An antibody Fv against a bacterial TIGR04076 family protein

The site on this bacterial TIGR04076 family protein poses a problem of mixed chemistry. Across its strands and loops, acidic and basic side chains lie among nonpolar ones, so a binder must cover greasy surface while compensating the polar groups it takes out of water. All structures and binding outcomes described here come from computation, not measurement.

Target sequence: MKNFDLKITILEIKGSCPVYMIGENFFLRKGYKLQAGNASSVCMHALGSILPFHAALSHGVSPKELGLNKSDNNFAYVQCPDACERTGGGTVIFEIEVLK

Starting Fv: VH: EVQLQQSGTVLARPGTSVKMSCKASGYTFTRYAIHWVKQRPGQGLEWIGSIDPYSGRANYKQKFKGKAKLTAVTSASTAYMEVNSLTNEDSAVYYCTRQHPTSSLDYWGQGTLVTVSA VL: DIQMTQTTSSLSASLGDRVTIGCRASQDVYIMLNWYQQKPDGAVRLLIYYITRLQSGVPSRFSGSGSGTHFSLTISNLEQEDIGTYFCHQSLTRPDTFGSGTKLEIK

Computed backbone of the complex, before any changes:
């Protein structure tokens, strides 16, 4: 069974994020093994937005078919579930690259 | 077209500080981290640190903590690096460069030459 | 910190030659291995990312290979404009680190 690696990159931040900087990344090796990249930590709220899709993406389901990209390519886009204006926190946009 | 335009050559005396600039154009400044890289004459490239221009947060290589200070002014689309307490070891070309989401450095400034002499 | 080693500091070759530049990492850098060219005037550009992926605008005569800790940049059909110094770079963990560079001259 083919399990692609996924690379998660902090693409955008709106508001205040205590955890991430733009350009930080981490990985899901074979779609399920979390590996730190250059991010100092991985926020549990971030994982909440990735968990619904990681298995499908790692097995080659198109990000477009999952509704995570308007274009048909190897990138998916999700955001953290933080309701930033109501919480005083930030919204982080993650880019998930399917590494084929 | 993406461009990073760096400030001009600096001649400085030991013990002073220098602040150099890196003006970005052709892309949304706050969407990409800016890295700074040092190259002493005839030598290789040494990573200094990076800054998230949206939040202003920076990371530094340990030897540059307290020595270099990275800042960004979003309204001017400009990143800055200040190097304090200059010595001859700080004589180098300093590059700013943009980090692509691939974690490669896809666009580089032309470099700022800093020469420190008594 | 991850140490990046380029044992060849300079290299001379003729126009049209095939040249290979090596790079070794002190530990596994996964796919996070990049190659840069520095021209004699100091200008730096990205050539290769993810070990093998060619950056937009870079001639196809450049290619990358390797995995884990051993990597190579190959230039086929060497041209005059390829004069410069070539650096490998790991971007997996902070601090980012570069190889010491390989200077390429055309004889």
């Amino acid at each position: 069974m083919k399990n692609f690696d996924l690379k998660i990159t902090i693409l955008e931040i709106k508001g205040s994020c205590p955890v991430y900087m733009i350009g930080e990344n981490f990985f899901l090796r074979k779609g399920y093994k979390l590996q730190a990249g250059n991010a100092s930590s991985v926020c549990m709220h971030a994982l909440g937005s990735i968990l619904p899709f990681h298995a499908a993406l790692s097995h080659g389901v198109s990000p477009k078919e999952l509704g995570l990209n308007k274009s048909d390519n190897n990138f998916a886009y999700v955001q953290c579930p933080d309701a930033c204006e109501r919480t005083g926190g930030g919204t982080v946009i993650f880019e998930i690259e399917v590494l084929k | 077209e993406v461009q990073l335009q760096q400030s001009g050559t600096v001649l400085a005396r030991p013990g002073t500080s220098v602040k150099m600039s890196c003006k970005a154009s052709g892309y949304t400044f706050t969407r990409y981290a800016i890295h700074w890289v040092k190259q002493r004459p005839g030598q290789g490239l040494e990573w200094i640190g990076s800054i998230d221009p949206y939040s202003g947060r920076a990371n530094y290589k340990q030897k540059f903590k307290g020595k270099a200070k990275l800042t960004a002014v979003t309204s001017a689309s400009t990143a800055y690096m200040e190097v304090n307490s200059l010595t001859n070891e700080d004589s180098a070309v300093y590059y700013c460069t943009r980090q692509h989401p691939t974690s490669s450095l896809d666009y580089w400034g032309q470099g700022t030459l800093v020469t420190v002499s008594a | 910190d991850i140490q990046m080693t380029q044992t060849t500091s300079s290299l001379s070759a003729s126009l049209g030659d095939r040249v290979t530049i090596g790079c070794r990492a002190s530990q596994d850098v996964y796919i996070m291995l990049n190659w840069y060219q520095q021209k004699p005037d100091g200008a730096v550009r990205l050539l290769i990312y993810y070990i093998t992926r060619l950056q937009s605008g870079v001639p196809s005569r450049f290619s990358g290979s390797g995995s884990g800790t051993h990597f190579s940049l190959t230039i086929s059909n060497l041209e005059q404009e390829d004069i410069g110094t070539y650096f490998c770079h790991q971007s997996l963990t902070r601090p980012d680190t570069f190889g010491s560079g390989t200077k390429l001259e055309i004889k």

Binder residues are marked HC (heavy chain) or LC (light chain), and unmarked residues belong to the target. Numbering runs sequentially along each chain, not by an antibody scheme. Each mutant is made from and compared with the current lead, initially the starting Fv.

1. HC D52R with LC S91G ranks far worse. In the lead, HC Asp52 of CDR-H2 lies against Met21 and Ile22 and hydrogen-bonds to the Ile22 backbone, while LC Ser91 only grazes Asn38. A long cation may be unable to fill the short acid's role, but the mutant has no reliable binding geometry in which to check this.

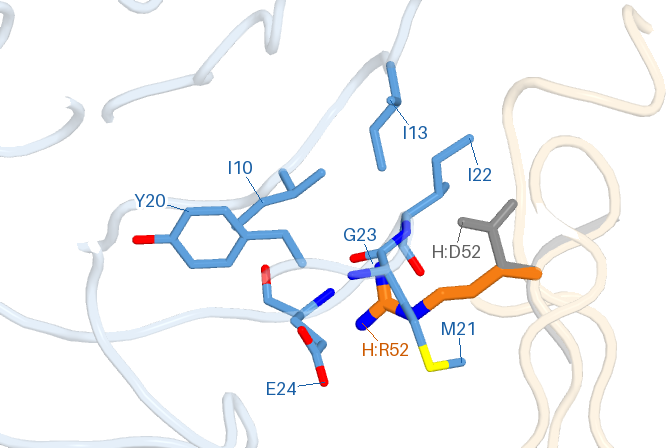
HC D52R, overlaid on the earlier design's pose near Met21, Ile22 and Gly23, with the old side chain gray, the new one orange and target residues blue. Only one of the repeated predictions is pictured each time, with dashes for its possible hydrogen bonds; the text goes by what most predictions agree on, which may be fewer bonds.

2. HC I51W with HC S103R ranks much lower. HC Ile51 has only marginal contact with Met21, whereas HC Ser103 of CDR-H3 hydrogen-bonds to Asn25. Both replacements add considerable bulk, so crowding is plausible, although the mutant cannot be placed on the target with confidence.

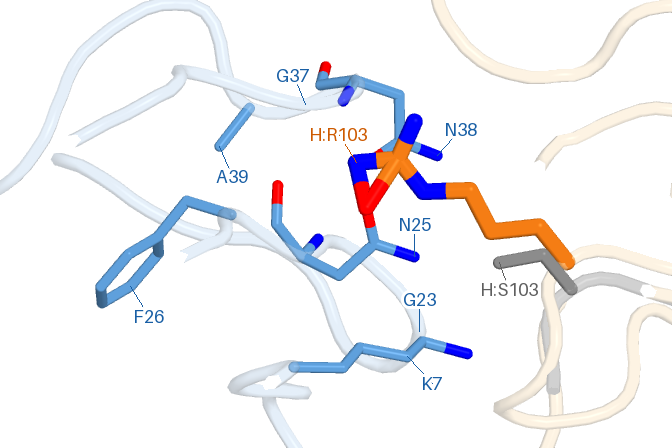
HC S103R with the target's Lys7, Asn25 and Asn38.

3. The pair HC I51F and HC R57T is predicted to weaken binding greatly. HC Arg57 ordinarily rests on Met21 and hydrogen-bonds to the backbone of Cys17 and Tyr20. Threonine is probably too short for that reach, but no dependable complex emerges, and the phenylalanine may share responsibility.

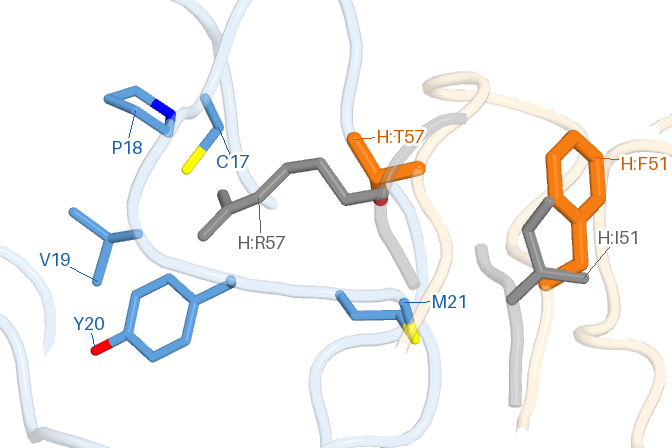
HC R57T and HC I51F beside the target loop from Cys17 to Met21.

4. With HC P101N and HC T102S, the ranking is essentially unchanged. HC Pro101 touches Leu11 and hydrogen-bonds through its backbone to Lys7 and Thr9. Asparagine keeps the Lys7 bond and simply lies against Thr9, while HC Gln99 loses its packing against Gly23. HC residue 102 skims Lys7 in either form. This part of CDR-H3 appears somewhat tolerant, but the starting Fv remains the lead.

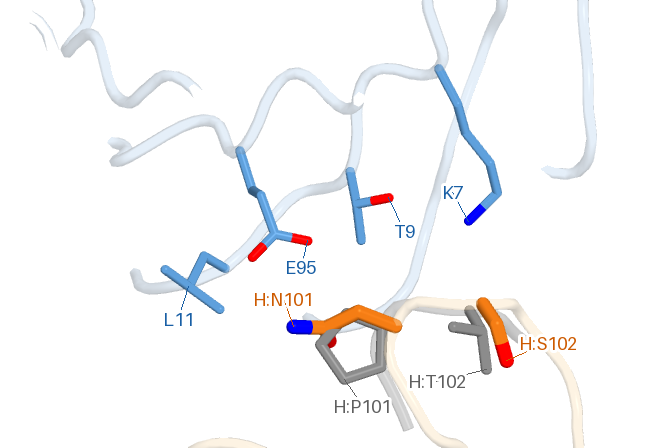
HC P101N and HC T102S with Lys7, Thr9 and Leu11.

5. Combining HC I51W with LC R94M gives a far lower rank and no trustworthy model of the complex. LC Arg94 of CDR-L3 lies against Asn38, and methionine removes its charge. Every mutant with an aromatic ring at HC 51 fares badly, suggesting strain within the antibody, though each also carries a second replacement.

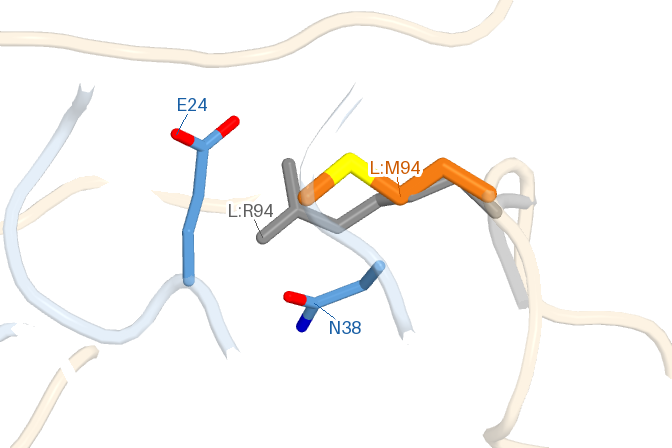
LC R94M near Glu24 and Asn38.

6. The mutant HC R57K, LC L92P and LC T93G ranks far worse, and its placement is uncertain. Lysine retains the charge of HC Arg57 but lacks its broad hydrogen-bonding guanidinium. LC Leu92 contacts Phe27 and shares a backbone-to-backbone hydrogen bond with Asn38, while LC Thr93 brushes Gly37. Proline beside glycine could reshape CDR-L3 and disturb that pairing.

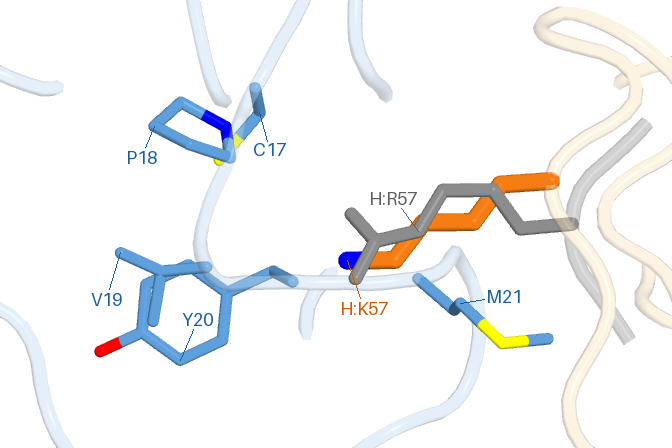
HC R57K alongside Cys17, Pro18, Tyr20 and Met21.

7. Together, HC S103H, LC Y30D and LC Y50L are predicted to weaken binding severely. LC Tyr30 of CDR-L1 covers Asp5, Phe27 and Arg29 and hydrogen-bonds to Asp5. LC Tyr50 of CDR-L2 covers Lys7, Glu97 and Leu99 and hydrogen-bonds to Glu97. The mutant removes both rings, brings an acid near Asp5 and enlarges the partner of Asn25. Without a credible bound structure, these costs remain conjecture.

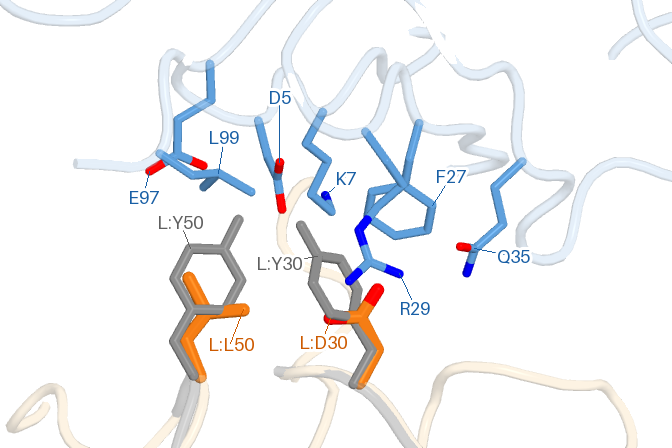
LC Y30D and LC Y50L, overlaid on the earlier design's pose, with Asp5, Lys7, Phe27, Arg29, Glu97 and Leu99.

8. HC D52S, HC R57S and LC Y50H also rank much lower, with no well-defined docking. The serines shorten the CDR-H2 side chains that bond to the backbone around Met21, and histidine offers Lys7, Glu97 and Leu99 a smaller ring. All remain polar, which suggests that polarity without the original size and shape is insufficient.

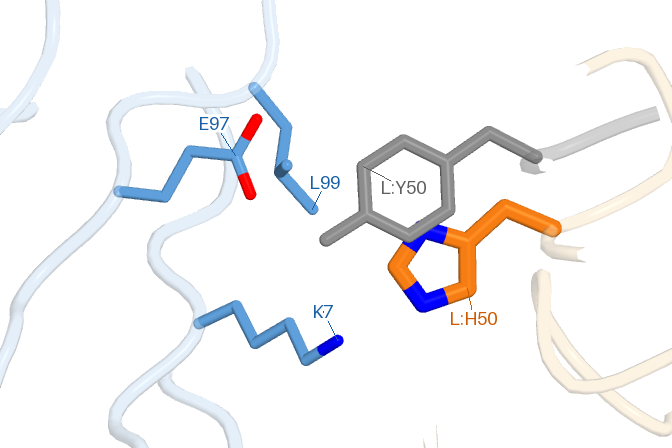
LC Y50H with Lys7, Glu97 and Leu99.

9. HC Y54Q with LC Y30F ranks better. HC Gln54 gives up the tyrosine's packing against Ile13 and Lys14, but keeps the hydrogen bond to the Gly15 backbone and adds one to that of Ile13. LC Phe30 forfeits the bond to Asp5, yet still covers Asp5, Phe27 and Arg29 and now reaches Leu99. HC Arg57 also settles against Pro18. An amide plausibly suits exposed backbone, and a nonpolar ring the Phe27 and Leu99 patch, but their contributions cannot be separated. This mutant becomes the current lead.

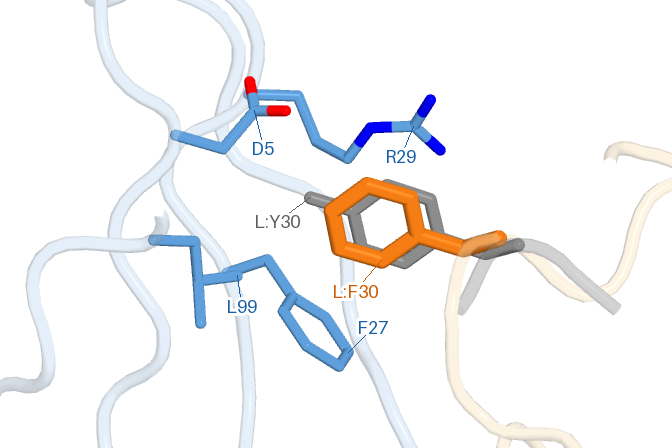
LC Y30F among Asp5, Phe27, Arg29 and Leu99.

10. Introducing HC A33M, HC T102Q and LC F30Y gives a lower rank. The restored LC tyrosine hydrogen-bonds to Asp5 and Arg29 but no longer reaches Leu99. HC Met33 extends alanine's faint contact with Ile22 along Met21 to Glu24, and HC Gln102 still only skims Lys7. LC Arg53 gains a bond to the Lys100 backbone, while HC Arg57 leaves Pro18. The added hydrogen bonds may not repay the lost packing, perhaps because water already satisfies such groups.

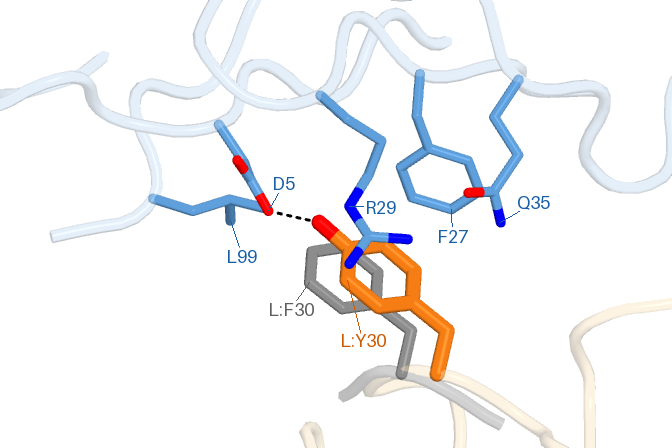
LC F30Y with Asp5, Phe27, Arg29 and Leu99.

11. The set HC S50A, LC M32E and LC S91T is predicted to strengthen binding. LC Met32 lies against Lys7 and Phe27, and glutamate keeps the Phe27 contact while forming a salt bridge with Lys7. HC Ser103 and LC Tyr50 gain hydrogen bonds to this lysine, and the backbone bond to it passes from HC Pro101 to HC Thr102. HC 50 and LC 91 remain marginal to Met21 and Asn38, respectively. Better compensation of the lysine's charge is the likeliest explanation, although the glutamate is not tested alone. All three replacements carry forward into the new lead.

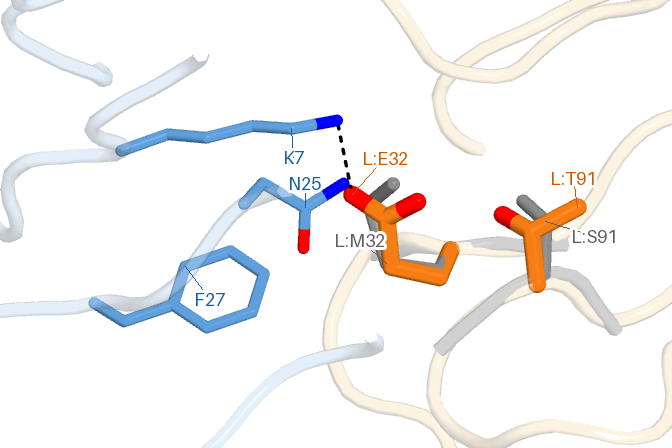
LC M32E and LC S91T near Lys7, Asn25 and Phe27.

12. HC D52A with LC Y50Q ranks worse. HC Ala52 still touches Met21 but loses Ile22, including the backbone hydrogen bond. LC Gln50 keeps the bond to Glu97, but not the one to Lys7 or the ring's coverage of Lys7, Glu97 and Leu99. HC Arg31 also loses its packing against Glu12. Each replacement preserves only part of its predecessor's role, which probably accounts for the decline.

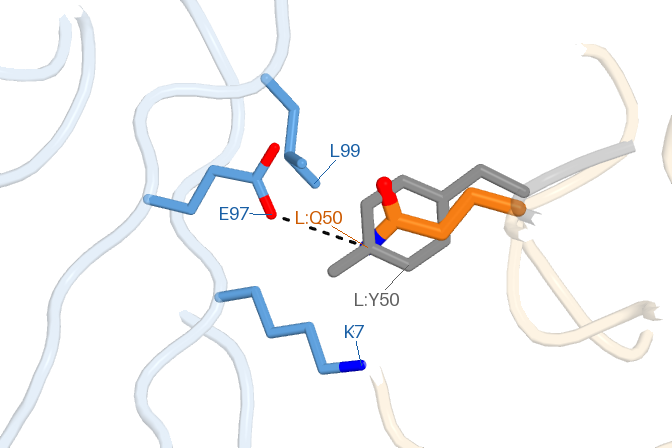
LC Y50Q facing Lys7, Glu97 and Leu99.

13. A large drop in rank follows HC A33T with LC F30S. HC Thr33 makes firmer contact with Ile22, but LC Ser30 exchanges all the ring's packing for a hydrogen bond to Arg29. Packing also disappears between HC Gln99 and Gly23, and between LC Tyr50 and Lys7. A small hydroxyl side chain seems a poor substitute for a broad nonpolar face.

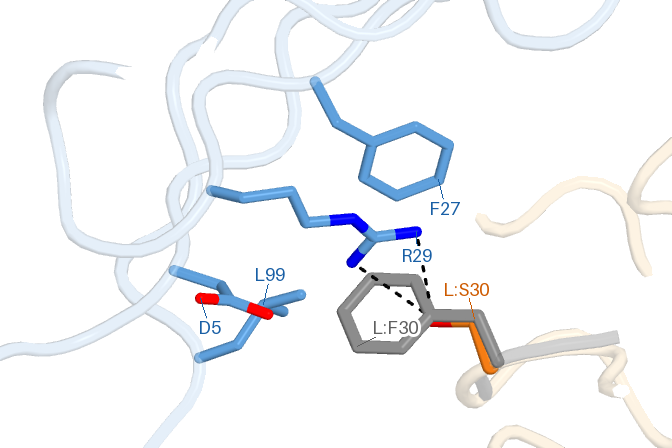
LC F30S with Asp5, Phe27, Arg29 and Leu99.

14. LC F30L with LC T91F is predicted to weaken binding. LC Leu30 holds Phe27 and Arg29 but misses Asp5 and Leu99, and LC Phe91 merely brushes Asn25 and Asn38 despite its size. The backbone bonds from HC Pro101 to Thr9 and from HC Thr102 to Lys7 vanish. Hydrophobicity alone may not suffice at LC 30, though the new ring could also be displacing CDR-H3.

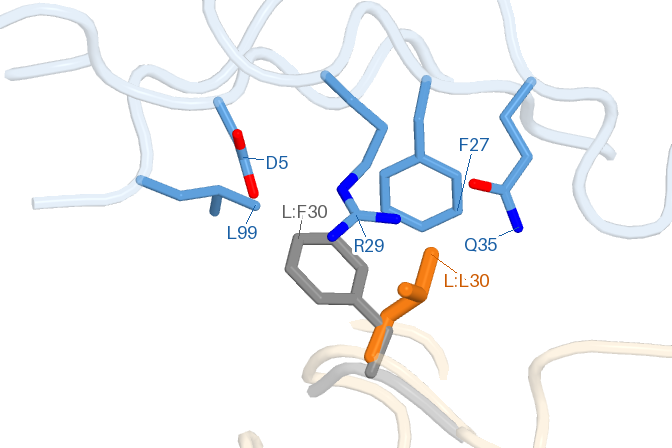
LC F30L beside Asp5, Phe27, Arg29 and Leu99.

15. The mutant HC D52H, LC L92I and LC R94K ranks far lower. Histidine replaces the acid that bonds to Ile22, isoleucine moves a branch next to the backbone that pairs with Asn38, and lysine alters the other CDR-L3 contact with Asn38. The LC replacements look conservative, but the predicted complex is too uncertain to assign the loss.

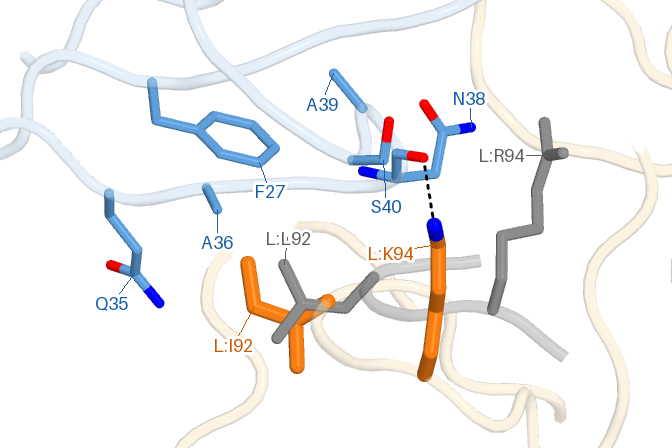
LC L92I and LC R94K near Phe27, Gln35 and Asn38.

The best design overall is mutant 11, which carries HC S50A and Y54Q with LC Y30F, M32E and S91T. It ranks far better than the starting Fv, and its modelled interface is moderately confident.

Final Fv: VH: EVQLQQSGTVLARPGTSVKMSCKASGYTFTRYAIHWVKQRPGQGLEWIGAIDPQSGRANYKQKFKGKAKLTAVTSASTAYMEVNSLTNEDSAVYYCTRQHPTSSLDYWGQGTLVTVSA VL: DIQMTQTTSSLSASLGDRVTIGCRASQDVFIELNWYQQKPDGAVRLLIYYITRLQSGVPSRFSGSGSGTHFSLTISNLEQEDIGTYFCHQTLTRPDTFGSGTKLEIK

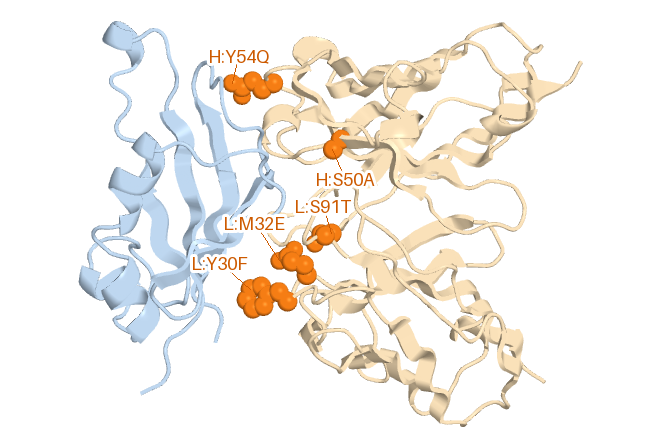
The final complex, with the target pale blue, the binder pale orange and side chains that differ from the start as orange spheres.

The predictions favor a binder that combines aromatic coverage with well-placed polar partners. Phenylalanine at LC 30 spans Asp5, Phe27, Arg29 and Leu99, while tyrosine at LC 50 both covers and hydrogen-bonds to Lys7 and Glu97. Lys7 is further met by an acid at LC 32, a small hydroxyl side chain at HC 103 and the CDR-H3 backbone. Arginines at HC 31 and LC 53, never varied, pair with Glu12 and Glu97. The target's exposed backbone is served by glutamine at HC 54 for Ile13, arginine at HC 57 for Pro18, aspartate at HC 52 for Ile22 and glutamine at HC 99 for Gly23. LC Leu92 and LC Arg94 hold the contact with Asn38.

The predictions disfavor removing the ring at LC 30, replacing LC Tyr50, HC Asp52 or HC Arg57, adding bulk at HC 51 or HC 103, and altering LC 92 to 94. Because every mutant combines replacements, these preferences are inferences about individual positions. Their common theme is to satisfy the target's charges and backbone without giving up coverage of Phe27 and Leu99.